Researcher: The target is a PIN domain-containing protein from a Cyclobacteriaceae bacterium: MEKLFLDTNLLLDFVLDRKPFSDQAERIIQLRFTHKKRLFTSALSIANVAYVVRKAGQNPFQVIAEMMDWVEIVNLTKAEFSQTIKSTFKDFEDALQFYTALEVGADVIITRDLKDFSSSSIPVNSPTQYLRTIKE

The starting binder is a nanobody: QVQLQESGGGLVQAGGSLRLSCAGSGRLFSLAAMAWFRQAPGKEREFVSSIGSGGIFSVYRDSVKGRFTIARDNAANAVYLQMNSLKPEDTAVYYCAAFFAGEEDAYWGQGTQVTVSS

Predicted structure:
Amino acid sequence: MEKLFLDTNLLLDFVLDRKPFSDQAERIIQLRFTHKKRLFTSALSIANVAYVVRKAGQNPFQVIAEMMDWVEIVNLTKAEFSQTIKSTFKDFEDALQFYTALEVGADVIITRDLKDFSSSSIPVNSPTQYLRTIKE
Amino acid sequence: QVQLQESGGGLVQAGGSLRLSCAGSGRLFSLAAMAWFRQAPGKEREFVSSIGSGGIFSVYRDSVKGRFTIARDNAANAVYLQMNSLKPEDTAVYYCAAFFAGEEDAYWGQGTQVTVSS
């Protein structure tokens, strides 16, 4: 099964229904059910989602519990931080997310911010780019 | 062991409405995302709708958005599909499915026939 690593903004686009991005985010999440894709995100992304949804007036305990129906959470360990510190990424969080995706063996990183992962050895696609590769 | 049983299918005229039900036993639906799929003769089974384990998020195939509504009742271990503004192209066998976290395969019901006449 193909492993997709989802960045924080994709998760927020879906959870908060952020137009115009939420429709494509929803279609990525559907792949769990329609194409047996395994969807991953980092524990850092989950903590960020919890914070943002609370600020938006939603209950983070309920939102995160339901997100775990379709997304698998990758733990953050000292190893990912150590690799991040030694990396050539410009942004610390982007590097941390990359090494987390590498730890789970992700086949692709799904993000709207392609340039943030320009140093990635893992293929990086926007939601739109990835969905074009999917047969209905 | 999970068992799913659909009901509520039948014959309806285009523009009409129908409500499907799925009852479960063996495991709690509150631990699973629930989905409806459909299969027309000679076609691949296709996704219709899903609802998260707590009922917060619902996802719909584009062609049914605004016409179909998925709902769940975890106390009754049941999931429902309200189908409004039905079209002949909605004609299919409708299947209930349960997706448990960390499990690759879904559990499937036997299906219920929906026929929309023009």

How does it sit, numbering each chain sequentially rather than by an antibody scheme?

Modeller: None of these binders has been made or assayed, so all structures and outcomes are predictions. The binder's CDR2 loop hydrogen-bonds to target E66 and D69, largely through backbone. Binder A33, F47, S50 and F99 surround target F33, while F57 and V59 cover target F14. CDR3 reaches target M1, R32 and K36.

Researcher: Binder G54 makes a backbone hydrogen bond to target E66. Does G to D at position 54 sacrifice binding strength?

Modeller: Yes, predicted strength drops. The bond remains, but the new carboxylate probably meets repulsion from the target's acidic E66 and D69.

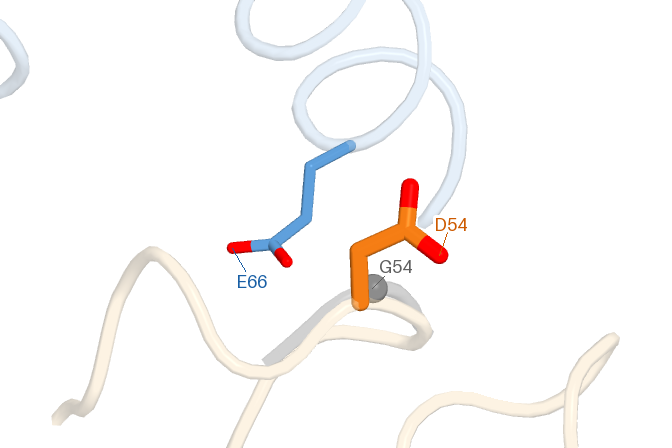
G to D at position 54 beside target E66, with the old residue gray, the new orange and the target blue. These views use one predicted model apiece and draw its polar contacts as dashes; the discussion ignores those that don't recur across predictions.

Researcher: Binder I56 lies against target Q62 and E66, while E103 grazes target R32. What happens with I to G at position 56 and E to R at 103?

Modeller: Predicted binding gets much weaker. R103 still only grazes R32. G56 keeps its backbone bond to E66 but loses the packing, and binder residues 54, 55 and 57 lose their bonds to E66. Glycine may loosen the loop, though neither substitution is isolated.

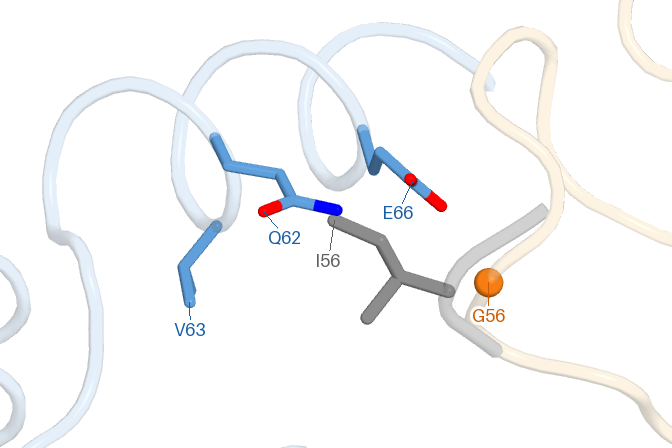
I to G at position 56, with target Q62, V63 and E66.

Researcher: Binder G52 brushes target E66 and D69, and G55 bonds to E66. Tell me whether G to P at position 52 with G to L at 55 gains or loses affinity.

Modeller: It loses a great deal of predicted affinity. No reliable bound arrangement emerges, so contacts cannot explain it. Either substitution might distort the loop.

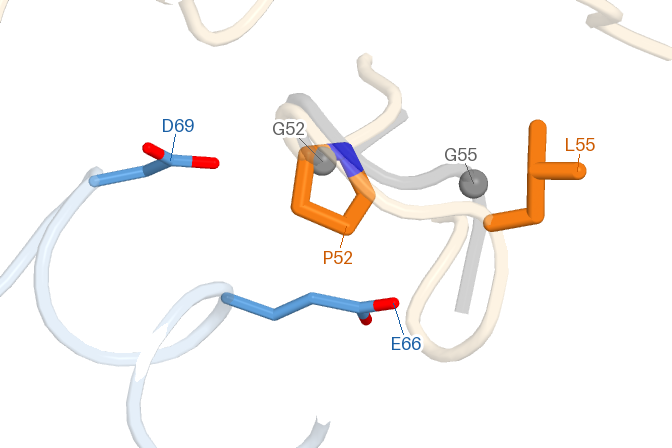
G to P at position 52 and G to L at 55, with target E66 and D69.

Researcher: Binder S53 hydrogen-bonds to target D69, near G55's bond to E66. Does S to D at position 53 with G to P at 55 improve binding?

Modeller: No, modelled binding is far worse, and the binder's placement is uncertain. Aspartate could repel D69, and proline lacks a backbone NH to donate.

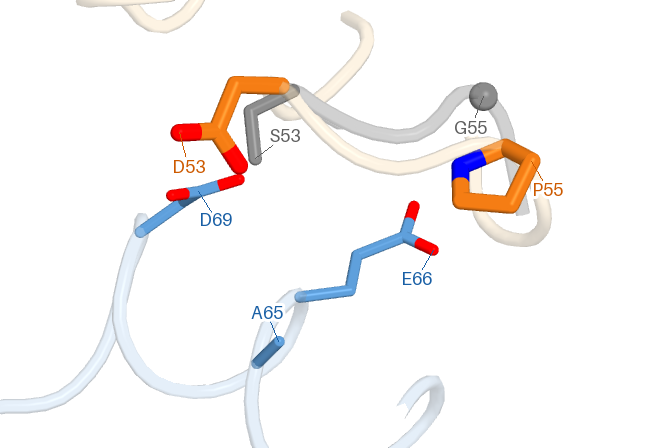
S to D at position 53 and G to P at 55, with target A65, E66 and D69.

Researcher: Binder I56 contacts target Q62 and E66, and V59 contacts target F14, E26 and Q30. Does I to R at position 56 with V to H at 59 sacrifice strength?

Modeller: Yes, computed strength falls. R56 adds hydrogen bonds to target Q58 and Q62, and H59 to E26. However, binder S50, G55 and F57 lose contacts with target F33, E66 and V63, respectively. The new bonds apparently cannot offset a poorer fit.

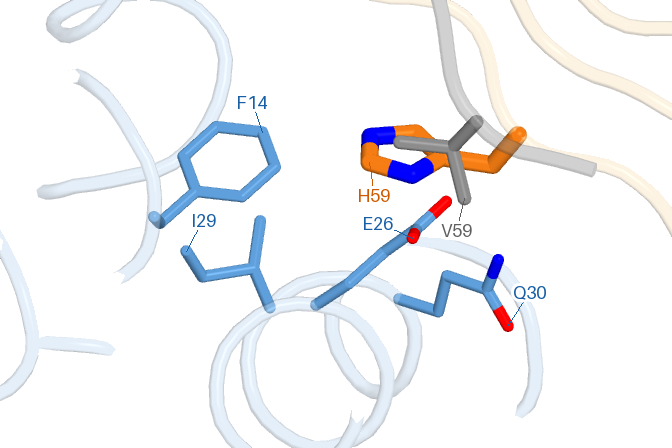
V to H at position 59, with target F14, E26, I29 and Q30.

Researcher: What happens with G to S at position 55, where the backbone bonds to target E66?

Modeller: Predicted binding is roughly unchanged. The bond survives, suggesting a small side chain fits.

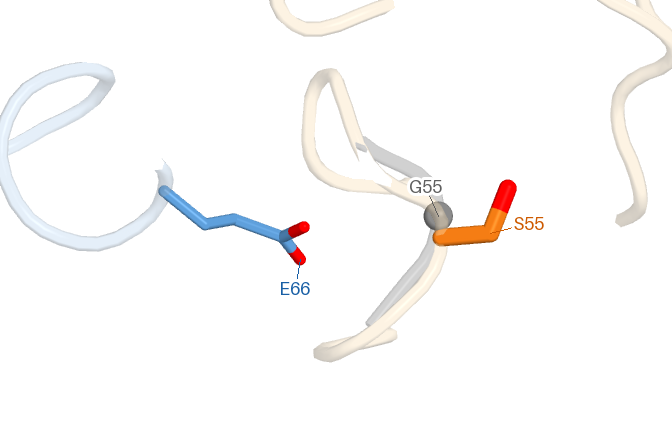
G to S at position 55, with target E66.

Researcher: Binder M34 has no persistent target contact, and F100 skims target R32. Does M to L at position 34 with F to Y at 100 gain or lose affinity?

Modeller: Neither; expected affinity is about the same. L34 stays off the interface. Binder Y100 and E103 gain backbone bonds to R32, without evident benefit.

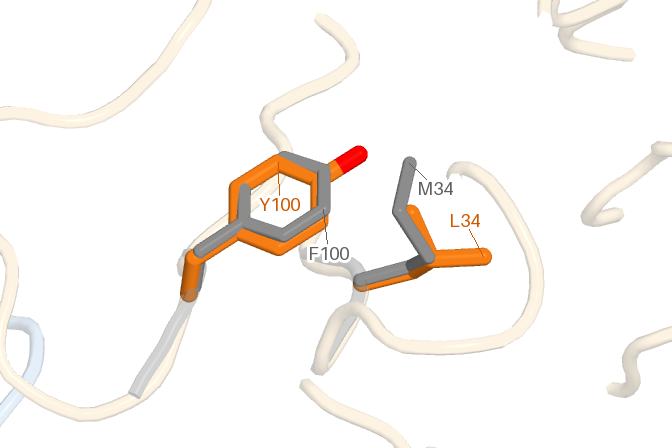
M to L at position 34 and F to Y at 100.

Researcher: Does F to Y at position 100 alone, at that glancing contact with target R32, improve binding?

Modeller: No, it is predicted to be roughly neutral. Tyrosine also just skims R32, so its hydroxyl seems to add little.

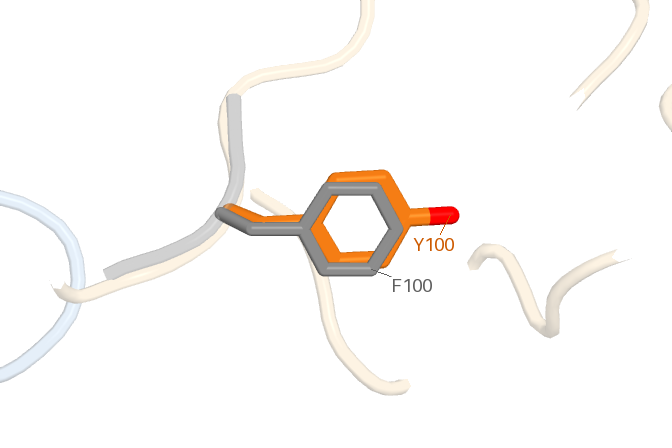
F to Y at position 100.

Researcher: Binder A33 rests against target F33 and D69, and D105 forms a salt bridge with target K36. Does A to V at position 33 with D to Q at 105 sacrifice strength?

Modeller: No, predicted strength is preserved, and the starting design remains the current lead. V33 keeps both contacts, while Q105 loses the bridge. Either the bridge matters little or valine compensates.

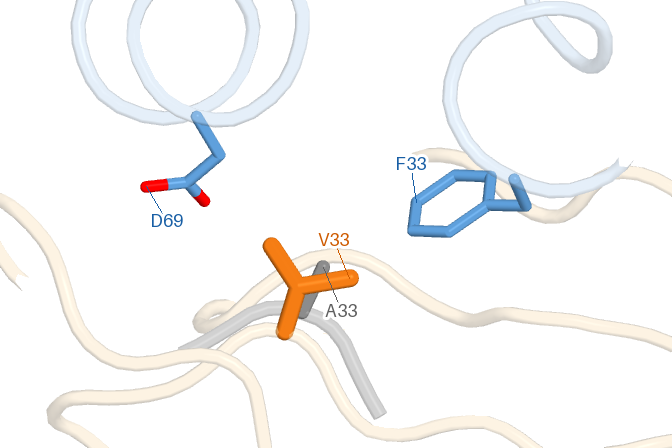
A to V at position 33, with target F33 and D69.

Researcher: Binder G54 and I56 both bond to target E66, and I56 also leans on it and on Q62. What happens with G to L at position 54 and I to L at 56?

Modeller: Predicted binding improves, making this the current lead. Both backbone bonds persist, L54 adds packing against Q62 and E66, and L56 also reaches target V63. Fuller coverage of this helix probably helps, though either leucine could be responsible.

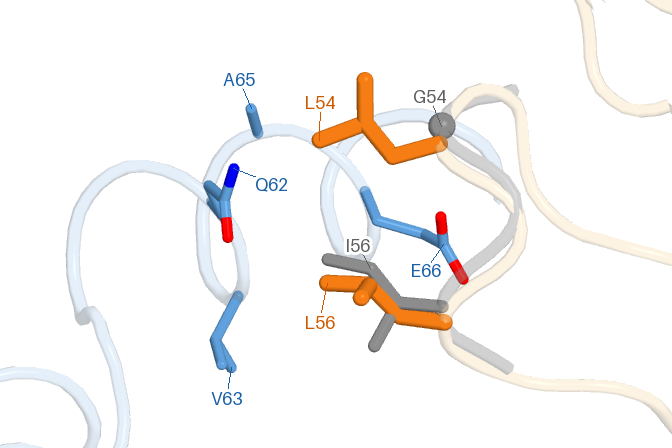
G to L at position 54 and I to L at 56, with target Q62, V63, A65 and E66.

Researcher: Binder I51 only brushes target W70. Tell me whether I to L at position 51 gains or loses affinity.

Modeller: Neither; computed affinity holds, so I51 stays. L51 makes no lasting target contact, suggesting a peripheral role. Binder F100 gains a backbone bond to target R32, with no apparent effect.

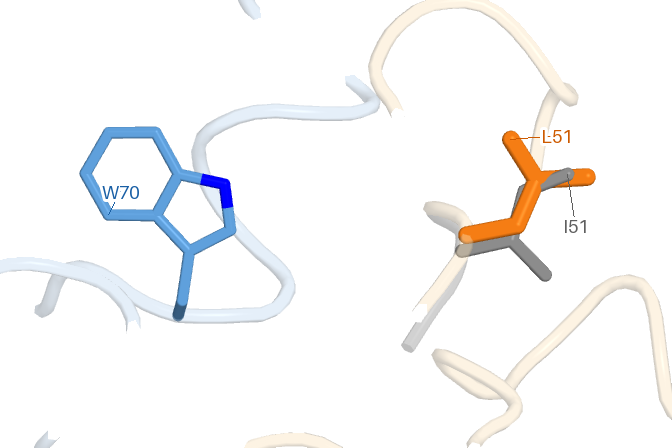
I to L at position 51, with target W70.

Researcher: Binder G52 lightly touches target E66, D69 and W70. Does G to R at position 52 improve binding?

Modeller: No, predicted binding is far worse, with no dependable placement. Arginine probably cannot fit where glycine lets the loop approach the helix.

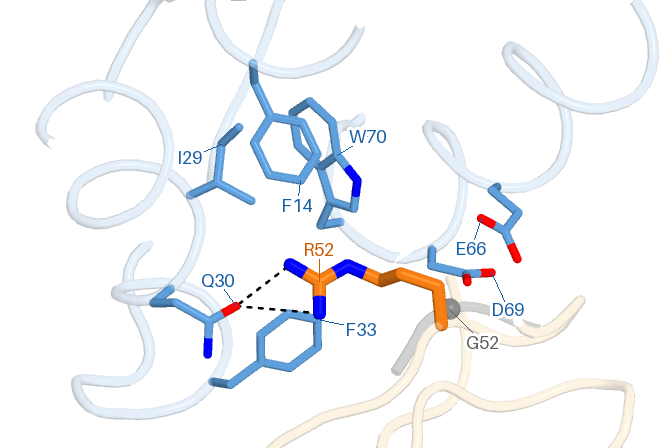
G to R at position 52, with target residues including F33, E66, D69 and W70.

Researcher: Binder M34 is off the interface, and A101 grazes target M68. Does M to L at position 34 with A to I at 101 sacrifice strength?

Modeller: No, modelled strength improves, and both join the current lead. I101 settles against target V71 and E72, binder S50 meets target W70, and F100 gains a backbone bond to target R32. Isoleucine's reach is the likelier cause, since L34 makes no steady contact and appears in an earlier neutral design, but I101 is not isolated.

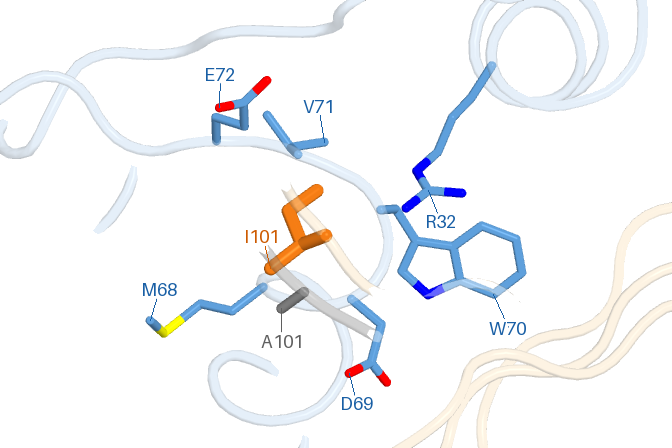
A to I at position 101, with target residues including M68, V71 and E72.

Researcher: In the current lead, binder A33 scarcely reaches target F33 and D69. What happens with A to I at position 33?

Modeller: Predicted binding improves, and this becomes the current lead. I33 presses against target F33, D69 and W70. Binder F57 gains contact with W70 as S50 loses it. The larger hydrophobic side chain likely fills space beside the aromatic rings.

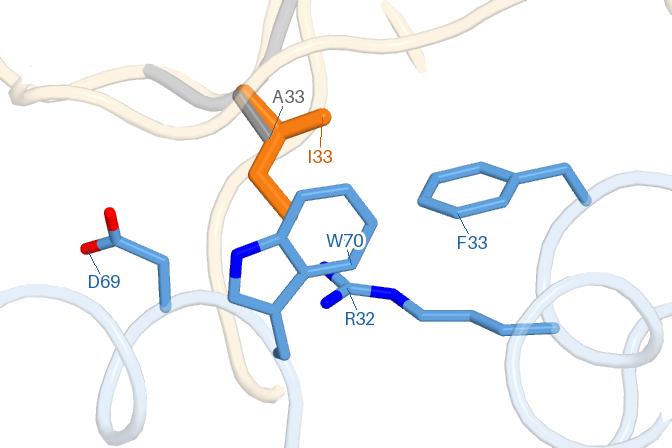
A to I at position 33, with target R32, F33, D69 and W70.

Researcher: Binder G52 still brushes target E66, D69 and W70, and I101 contacts target V71 and E72. Does G to K at position 52 with I to L at 101 gain or lose affinity?

Modeller: Expected affinity falls sharply, leaving no trustworthy contacts to inspect. Given arginine's effect at 52, I suspect the lysine; L101 cannot be judged separately.

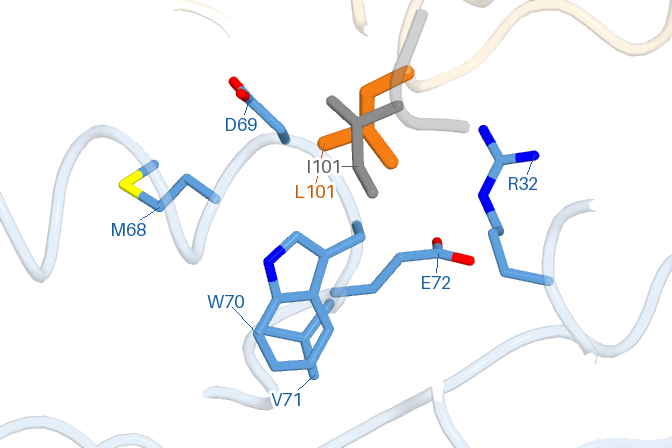
I to L at position 101, with target residues including W70, V71 and E72.

Researcher: Binder S53 and G55 bond to target D69 and E66, respectively. Does S to N at position 53 with G to L at 55 improve binding?

Modeller: No, computed binding is much worse, and no convincing complex forms. Either larger side chain might disrupt the loop's hydrogen bonds.

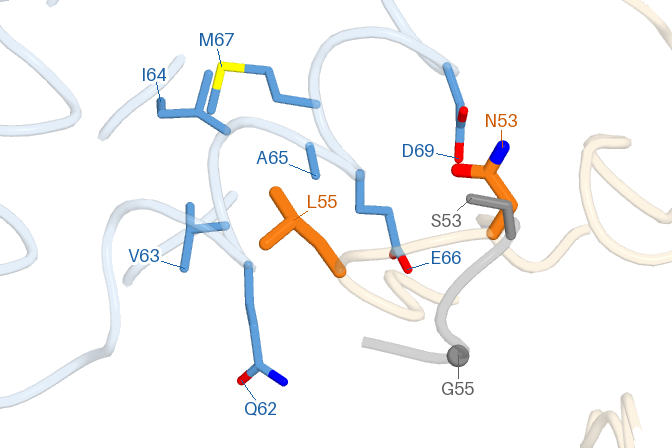
S to N at position 53 and G to L at 55, overlaid on the earlier design's pose, with target residues including E66 and D69.

Researcher: Which design is best overall?

Modeller: The one carrying I33, L34, L54, L56 and I101, confidently placed and predicted to bind far better than the start: QVQLQESGGGLVQAGGSLRLSCAGSGRLFSLAILAWFRQAPGKEREFVSSIGSLGLFSVYRDSVKGRFTIARDNAANAVYLQMNSLKPEDTAVYYCAAFFIGEEDAYWGQGTQVTVSS

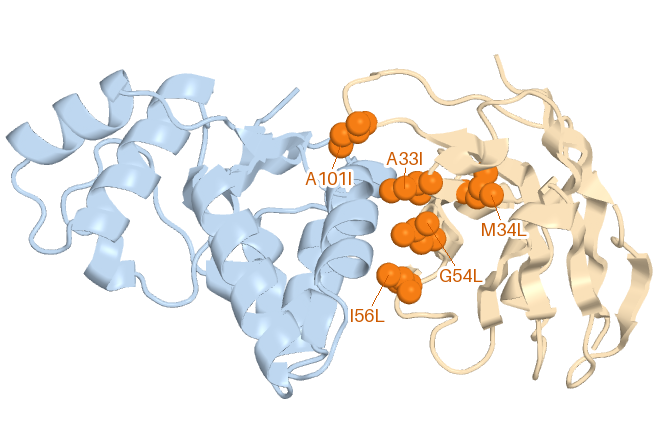
The final complex, with the target pale blue, the binder pale orange and changed side chains as orange spheres.

Researcher: What does this target want from a binder?

Modeller: The predictions favor a close-fitting CDR2, with glycine at 52, serine at 53 bonding to target D69, and backbone bonds from 54 through 57 to target E66. Position 55 suits glycine or serine.

Around that, they favor hydrophobic coverage: leucines at 54 and 56 along the helix, isoleucine at 33 against target F33 and W70, and probably isoleucine at 101 against target V71 and E72. Binder F47, F57 and V59 supply further packing, while D62 and K65 form salt bridges at the other target helix.

They disfavor bulk at 52 and an acid at 54. With less certainty, because the substitutions come in pairs, they also disfavor replacing S53, leucine or proline at 55, and glycine or arginine at 56.